SecA is the ATP-driven motor that pushes proteins through the bacterial Sec channel. The target here is a sequence from Bacillales SecA, possibly a single domain. Its binding site spans several β-strands and their neighbouring loops, mixing hydrophobic and polar side chains.

Target sequence: MFAVHFYENKSIVLTQALRNIPSVDEDLKIKGRKGKVTRVEQIEENIFHVHVEFEKIVEKNLASAKDLSKKRRR

The starting design is an 81-residue minibinder: SEEDAFMNAFEGSPKEQPIMPVPPGYDPKNPKRLARRLREYLKKIGVSAKELKEALKIMKKAVPDMPKEMINIYEEVIKSL

Predicted structure:
């Protein structure tokens, strides 16, 4: 039985009580955001910090950025 | 609802269902309903009163500023499991 603080960079995004600790490279989803475990740290016998790298929000508008640069002359 | 969201929010592994799915700082609008939902969830995933009591002890150490109301809710659930 473990308490786990899930981190994005230096901020806690979730704290949970789990029977097992996530492993490095494990895929997970927290509050609808997909991520991958990058580091696992044991802080105490039953307390862990798990660092997660989340998928970045993809800008769908490549055309918007390209259009702006082409239309600079106006 | 927000309660539905965090009761199902963690999907790290099918076997790693959270023992205490409610965020430690959550302020429940209906504590009795939340306790009932927690009891049903914990029975469904096979968490015993002893397991929840141990988890609460650990989480109080991990989150020393956990609201008393949330502690009381989990203690009530422990008694009902």
């Amino acid at each position: 039985m473990f308490a786990v603080h899930f981190y994005e960079n230096k901020s806690i995004v979730l704290t949970q009580a789990l029977r097992n600790i996530p492993s490095v490279d494990e895929d997970l989803k927290i509050k609808g955001r997909k991520g991958k475990v990058t580091r696992v740290e044991q802080i105490e016998e039953n307390i862990f910090h798990v660092h997660v790298e989340f998928e970045k929000i993809v800008e769908k508008n490549l055309a918007s950025a390209k259009d702006l640069s082409k239309k600079r002359r106006r | 609802s927000e309660e539905d969201a965090f009761m199902n929010a963690f999907e790290g592994s099918p076997k790693e269902q959270p023992i205490m799915p409610v965020p430690p700082g959550y302020d429940p609008k209906n504590p009795k309903r939340l306790a009932r939902r927690l009891r049903e969830y914990l029975k469904k995933i096979g968490v015993s009163a002893k397991e929840l009591k141990e988890a609460l002890k650990i989480m109080k150490k991990a989150v020393p500023d956990m609201p008393k109301e949330m502690i009381n809710i989990y203690e009530e659930v422990i008694k009902s499991l």

The binder's short strand pairs with target Ala17, its third helix lies against target Met1, Ala3 and Ile47, and a loop sets Phe10 among hydrophobic target residues. All structures and binding changes here are computational predictions, and none has been confirmed by measurement. Each step makes one or more swaps in the parent, the best design so far.

## Step 1: p.Met59Trp

Binder Met59, in the third helix, rests against target Ala3, Thr15, Gln16 and Ala17. When p.Met59Trp is introduced, predicted binding declines, so the parent stays. Tryptophan keeps the other contacts but loses Ala3, suggesting that a rigid ring fits here less well than flexible methionine.

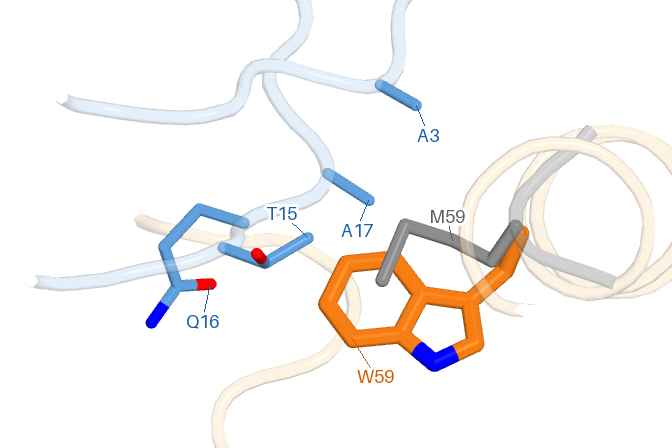
The p.Met59Trp swap, with the old side chain gray, the new one orange, and target Ala3, Thr15, Gln16 and Ala17 blue. In every panel, a dashed line is a polar contact in that particular model; the text goes by what most predictions agree on, which may be fewer bonds.

## Step 2: p.Pro21Gln, p.Pro23Ile, p.Glu69Ser

In the binder's strand, Pro21 only grazes target Gln16, while loop Pro23 and helical Glu69 make no lasting contact. Predicted binding with these swaps improves, and this becomes the parent.

Gln21 hydrogen-bonds to target Gln16, Ile23 brushes target Val13, Leu14 and Lys31, and Ser69 stays unengaged. Binder Met20 gains a backbone bond to target Ala17, though Phe10 loses hydrophobic packing. Removing prolines may help the strand pair, but no swap can take sole credit.

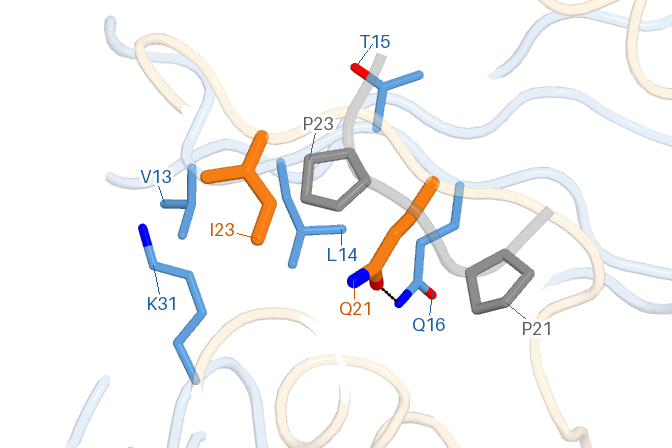
Swaps p.Pro21Gln and p.Pro23Ile, with target Val13, Leu14, Gln16 and Lys31.

## Step 3: p.Ser13Pro

Ser13, in the binder's loop, hydrogen-bonds to target Glu26. The p.Ser13Pro variant may well bind as tightly as the parent, by this prediction, and is not kept. Proline trades that bond for packing against target Leu28, apparently an even exchange.

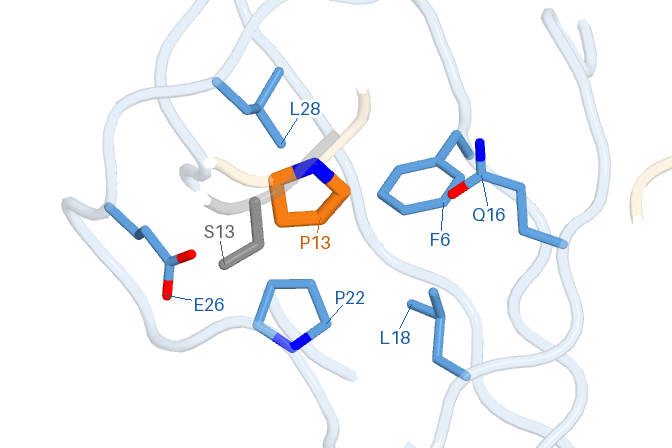
The p.Ser13Pro swap, with target Glu26 and Leu28.

## Step 4: p.Ala62His

At the end of the binder's third helix, Ala62 touches target Ile47 and hydrogen-bonds through its backbone to target His5. After p.Ala62His, the binder is expected to show a large loss in affinity, so alanine stays.

Histidine still meets Ile47, but the His5 bond disappears, as does binder Lys61's salt bridge to target Glu44. The ring probably unseats the helix end.

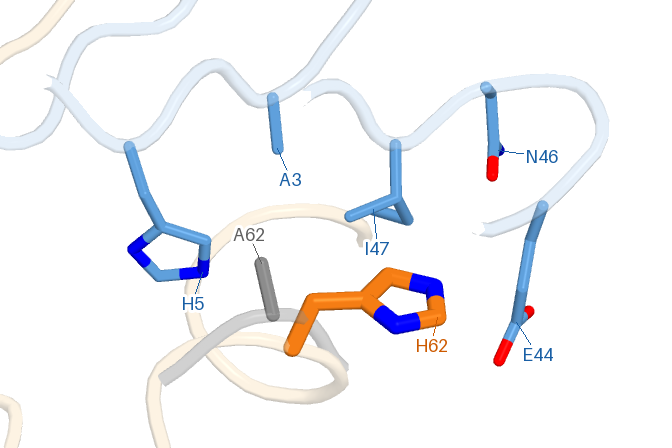
The p.Ala62His swap, with target His5, Glu44 and Ile47.

## Step 5: p.Glu16Ser, p.Ala62Met, p.Val63Ser

Binder loop residue Glu16 touches target Leu18 and hydrogen-bonds to Arg19 and Asn20. Ala62 meets target His5 and Ile47, and Val63 meets target Thr15. Judged against the parent, these swaps confer no appreciable change in predicted binding and are set aside.

Ser16 bonds to the backbone of target Arg19 and Asn20, while Ser63 makes only faint contact. Met62 keeps the His5 bond and adds target Ala3 and Val4. A flexible chain may therefore fit at 62, though gains and losses could be cancelling.

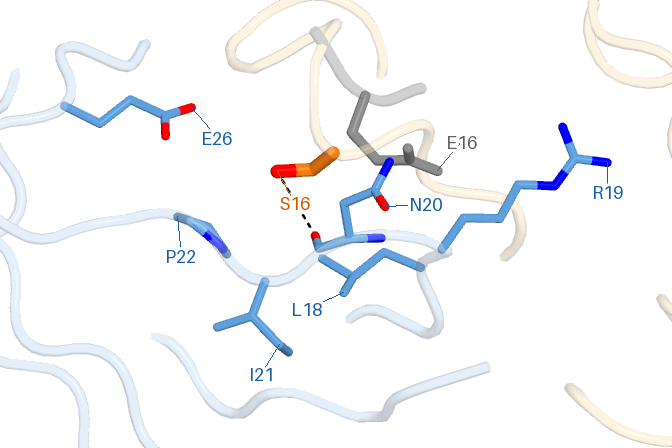
The p.Glu16Ser swap, with target Leu18, Arg19 and Asn20.

## Step 6: p.Phe10Ser, p.Ile19Asp, p.Pro24Thr

In this parent, Phe10 skims target Gln16 and Pro24 rests on target Val13. Strand residue Ile19 lies against target Met1, Ala17 and Arg19, pairing with the Ala17 backbone. On this prediction, the swaps would make binding much weaker, so they are dropped.

The binder shifts: Ser10 has no stable contact, Asp19 just reaches target Asn20, and Thr24 takes over pairing with Ala17. Putting a charge in isoleucine's packed position is a plausible cause, though it is not tested alone.

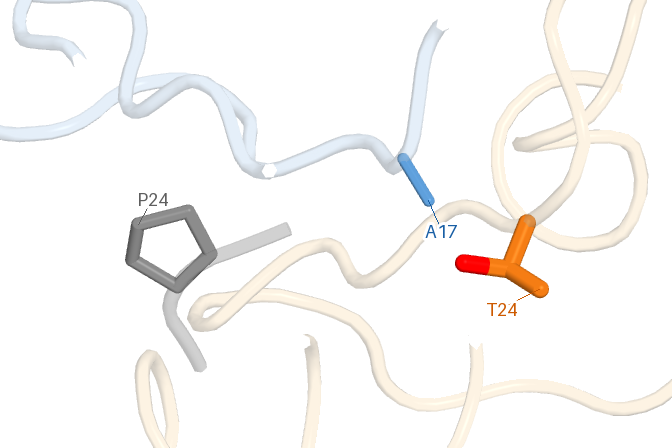
The p.Pro24Thr swap beside target Ala17, with the old binder laid onto the new pose.

## Step 7: p.Glu16Tyr

Binder Glu16 lies along target Leu18, Arg19 and Asn20. When p.Glu16Tyr enters the parent, modelled binding holds steady, and the parent stays. Tyrosine packs against target Leu18 and Pro22 and hydrogen-bonds to Glu26. Binder Ser13 loses its own bond to Glu26, which may help offset the gain.

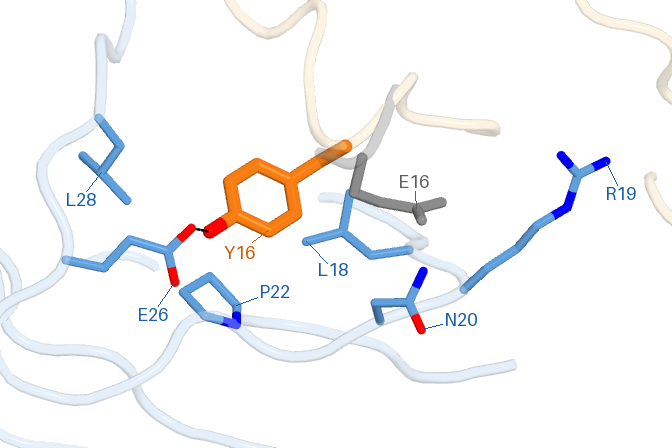
The p.Glu16Tyr swap, with target Leu18, Pro22 and Glu26.

## Step 8: p.Val22His

Binder Val22 pairs backbone to backbone with target Thr15. Computed binding with p.Val22His holds, leaving the parent in place. Histidine makes the same bond, which suggests that this strand position works mainly through its backbone.

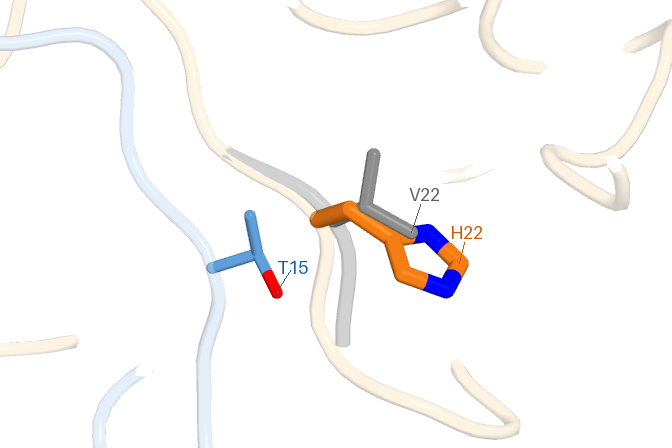
The p.Val22His swap, with target Thr15.

## Step 9: p.Pro14Met, p.Gln21Ile, p.Val22Thr

Binder loop residue Pro14 grazes target Asp27, while Gln21 and Val22 bond to target Gln16 and Thr15, respectively. As modelled, this variant may well bind as tightly as the parent, and it is not adopted.

Met14 reaches target Phe6, Leu18 and Leu28, Ile21 packs against target Leu14 and Gln16, and Thr22 keeps the pairing. Lost polar contacts, including Gln21's hydrogen bond, may balance the added hydrophobic packing.

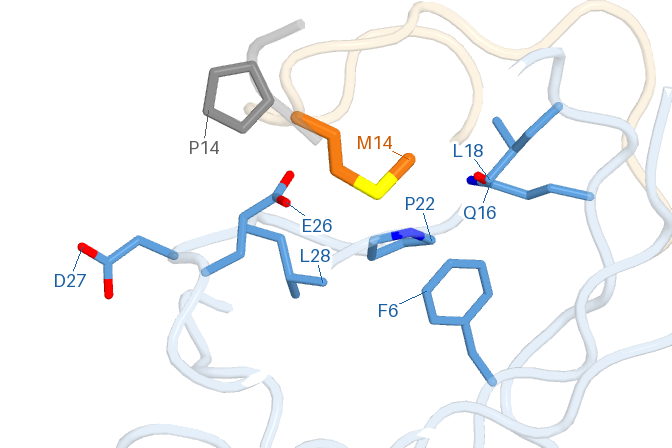
The p.Pro14Met swap, with target Phe6, Leu18 and Leu28.

## Step 10: p.Glu16Thr

Binder Glu16 touches target Leu18 and hydrogen-bonds to Asn20 and the Arg19 backbone. After p.Glu16Thr, the binder shows a predicted gain in affinity and becomes the new parent.

Thr16 settles against target Pro22. Further along the loop, Ala9 gains a backbone bond to target Lys31, and Phe10 packs against target Phe6 and Leu14. Tyrosine also reached Pro22 without benefit, so the likelier explanation is that small, β-branched threonine favors a better-fitting loop shape.

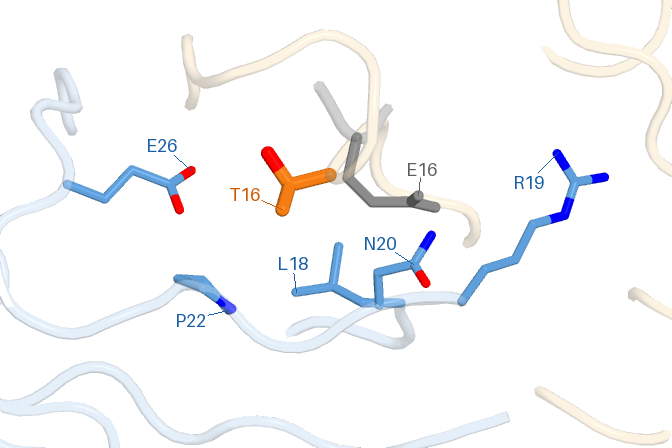
The p.Glu16Thr swap, with target Leu18, Asn20 and Pro22.

## Step 11: p.Phe10Met

Binder Phe10 now nestles among target Phe6, Leu14, Gln16, Leu28 and Ile30. Judged against the parent, p.Phe10Met confers diminished predicted binding and is dropped. Methionine merely brushes Gln16, and the loop loses backbone bonds to target Lys29 and Lys31. The flat aromatic ring seems to anchor its neighbours too.

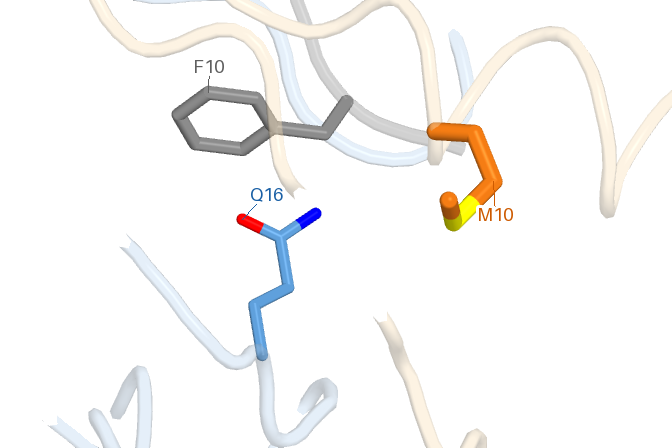
The p.Phe10Met swap near target Gln16, with the old binder laid onto the new pose.

## Step 12: p.Val22Pro

Binder Val22 shares a backbone hydrogen bond with target Thr15. On this prediction, p.Val22Pro would make binding weaker, so valine stays. The new proline touches target Leu14 and Gln16 but loses the pairing. Unlike histidine and threonine, proline has no backbone NH to donate, which likely explains the difference.

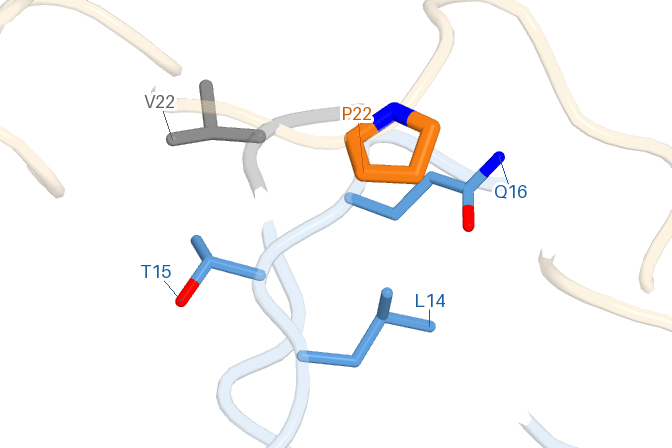
The p.Val22Pro swap, with target Leu14, Thr15 and Gln16.

## Step 13: p.Gly12Leu, p.Val22Leu, p.Pro24Ala

Binder Gly12 skims target Asp27 and Leu28, Val22 pairs with target Thr15, and Pro24 rests on target Val13. When these swaps are introduced, predicted binding declines sharply, and the parent stays.

Leu22 keeps its pairing, but Ala24 loses contact. Leu12 packs against target Phe6, Leu28 and Ile30, while binder Phe10 loses target Phe6 and Leu14. Leu12 may be competing for the ring's patch, although the swaps' effects cannot be separated.

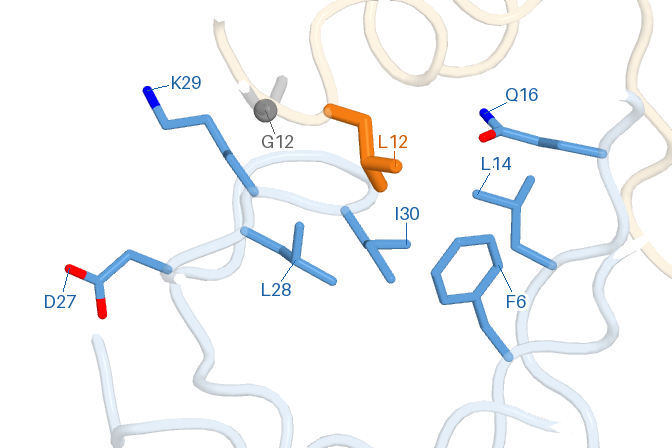
The p.Gly12Leu swap, with target Phe6, Leu28 and Ile30.

## Step 14: p.Gly46Ser

Gly46, in a binder loop between helices, bonds through its backbone to target Arg19. Modelled binding with p.Gly46Ser holds, and the swap is not kept. Serine preserves the bond, and its side chain appears to add nothing.

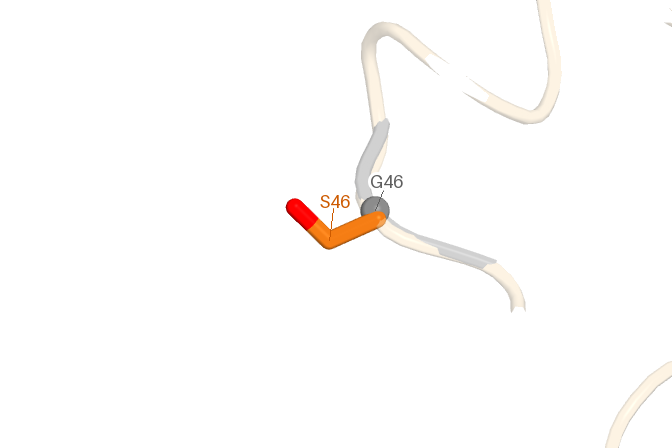
The p.Gly46Ser swap, with no target residue close enough to be drawn.

## Step 15: p.Ala9Asp, p.Pro18Gly, p.Ala62Ser

Binder Ala9 pairs with target Lys31, Pro18 leans on target Gln16, and Ala62 meets target His5 and Ile47. The prediction is that this variant may well bind less tightly than the parent, so it is dropped.

Asp9 keeps its pairing and packs against Lys31, Gly18 makes only glancing contact, and Ser62 bonds to His5 through its side chain in place of its backbone. Glycine may loosen the approach to the strand, but no single cause is isolated.

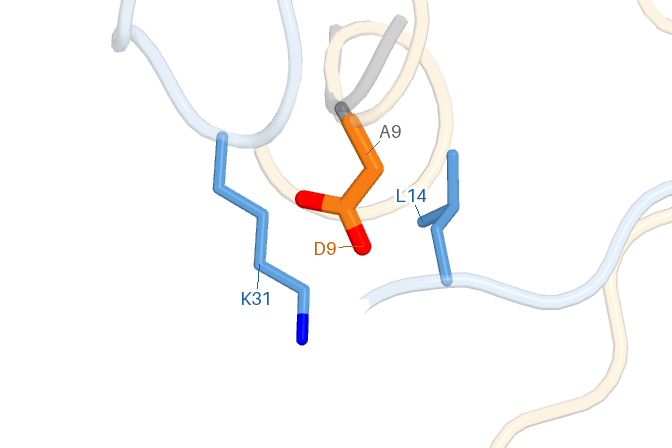
The p.Ala9Asp swap, with target Leu14 and Lys31.

## Step 16: p.Lys15Val, p.Thr16Leu, p.Ala62Leu

Binder Lys15 and Ala62 bond through their backbones to target Asn20 and His5, respectively, and Thr16 touches target Pro22. After these swaps, the binder shows a large computed loss in affinity, so the parent stays.

Val15 keeps its bond, and both leucines pack more widely. Yet the His5 bond goes, and binder Phe10 loses target Phe6 and Leu14. The added bulk may displace contacts that matter more.

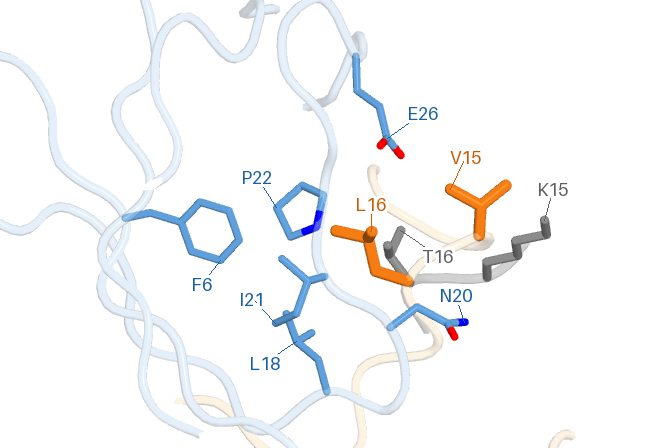
Swaps p.Thr16Leu and p.Lys15Val, with target Leu18, Asn20 and Pro22.

## Step 17: p.Lys15Thr, p.Met20Leu, p.Pro24Tyr

Binder Lys15 contacts target Asn20, Met20 pairs with target Ala17, and Pro24 sits on target Val13. Judged against the parent, these swaps confer greatly diminished predicted binding and are discarded.

Thr15 bonds to target Glu26 instead, Leu20 keeps the pairing, and Tyr24 finds no stable partner. Binder Ala9 and Phe10 also lose contacts, so the loops on both sides of the strand may be unsettled.

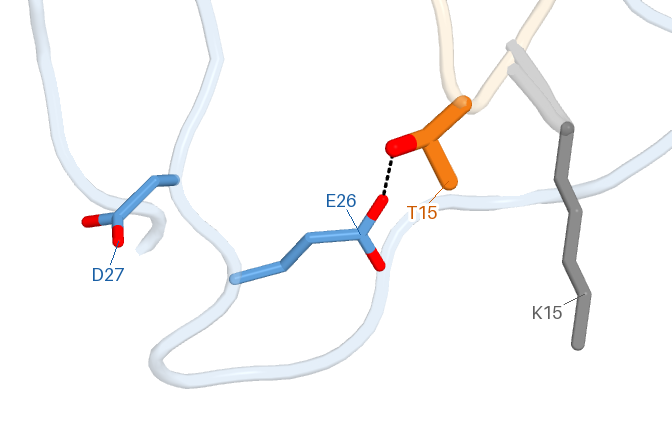
The p.Lys15Thr swap near target Glu26 and Asp27, with the old binder laid onto the new pose.

## Step 18: p.Phe10Leu

Binder Phe10 covers the patch around target Phe6, Leu14, Leu28 and Ile30. On this prediction, p.Phe10Leu would make binding much weaker, so phenylalanine stays. Leucine makes no lasting contact, and loop bonds to target Glu26, Lys29 and Lys31 vanish. As with methionine, being hydrophobic seems insufficient without the ring's reach and shape.

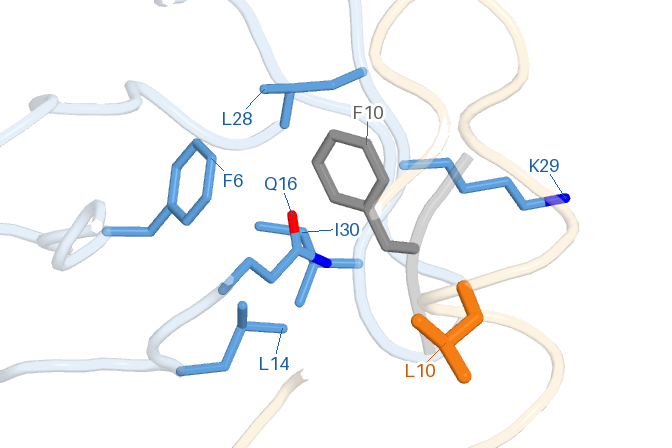
The p.Phe10Leu swap, with target Phe6, Leu14, Leu28 and Ile30.

## Step 19: p.Ala9Ser

Binder Ala9 pairs with the backbone of target Lys31. When p.Ala9Ser is introduced, predicted binding holds steady, and the parent is retained. Serine makes the same bond, so either small side chain appears to serve.

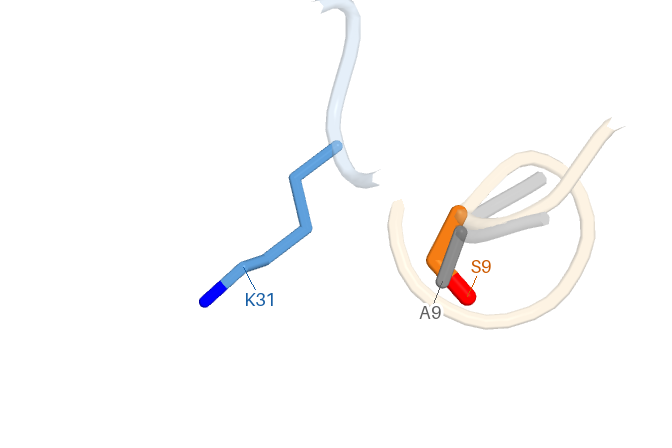
The p.Ala9Ser swap, with target Lys31.

## What the predictions favor

The best design comes from step 10 and carries p.Glu16Thr, p.Pro21Gln, p.Pro23Ile and p.Glu69Ser. It is predicted to bind far better than the start, with a confidently modelled interface.

Final sequence: SEEDAFMNAFEGSPKTQPIMQVIPGYDPKNPKRLARRLREYLKKIGVSAKELKEALKIMKKAVPDMPKSMINIYEEVIKSL

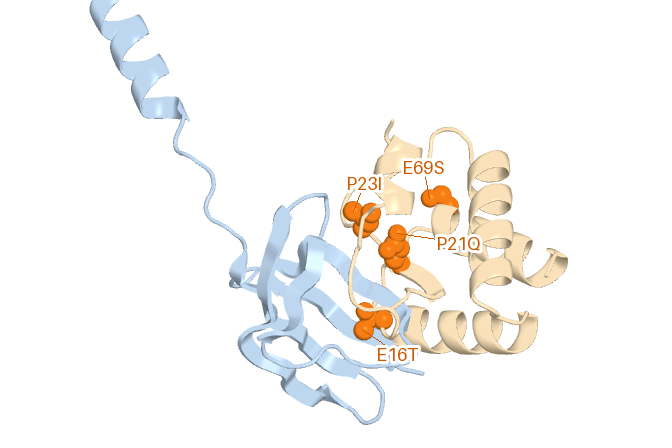
The final complex, with the target pale blue, the binder pale orange and the side chains that differ from the start as orange spheres.

The predictions favor a binder strand that pairs with target Thr15 and Ala17. Hydrophobic Ile19 packs beside that pairing, and Gln21 adds a hydrogen bond to target Gln16. Binder position 22 tolerates different side chains, but proline should be avoided. Pro24, against target Val13, looks worth keeping: every variant replacing it fares much worse, though each carries other swaps.

In the binder's loop, they favor aromatic Phe10 on target Phe6, Leu14, Leu28 and Ile30, flanked by backbone bonds to target Lys29 and Lys31, with threonine at position 16. Methionine and leucine are poor substitutes for the ring, and nearby bulk that displaces it looks risky.

Along the third helix, they favor methionine over tryptophan at 59, and a residue at 62, such as alanine, that preserves the backbone bond to target His5. The best design also packs Ile58 against target Met1 and Ala3, with salt bridges from Glu51 to target Arg19 and from Lys61 to target Glu44. Across the site, extra packing tends not to improve predicted binding when it costs these backbone bonds.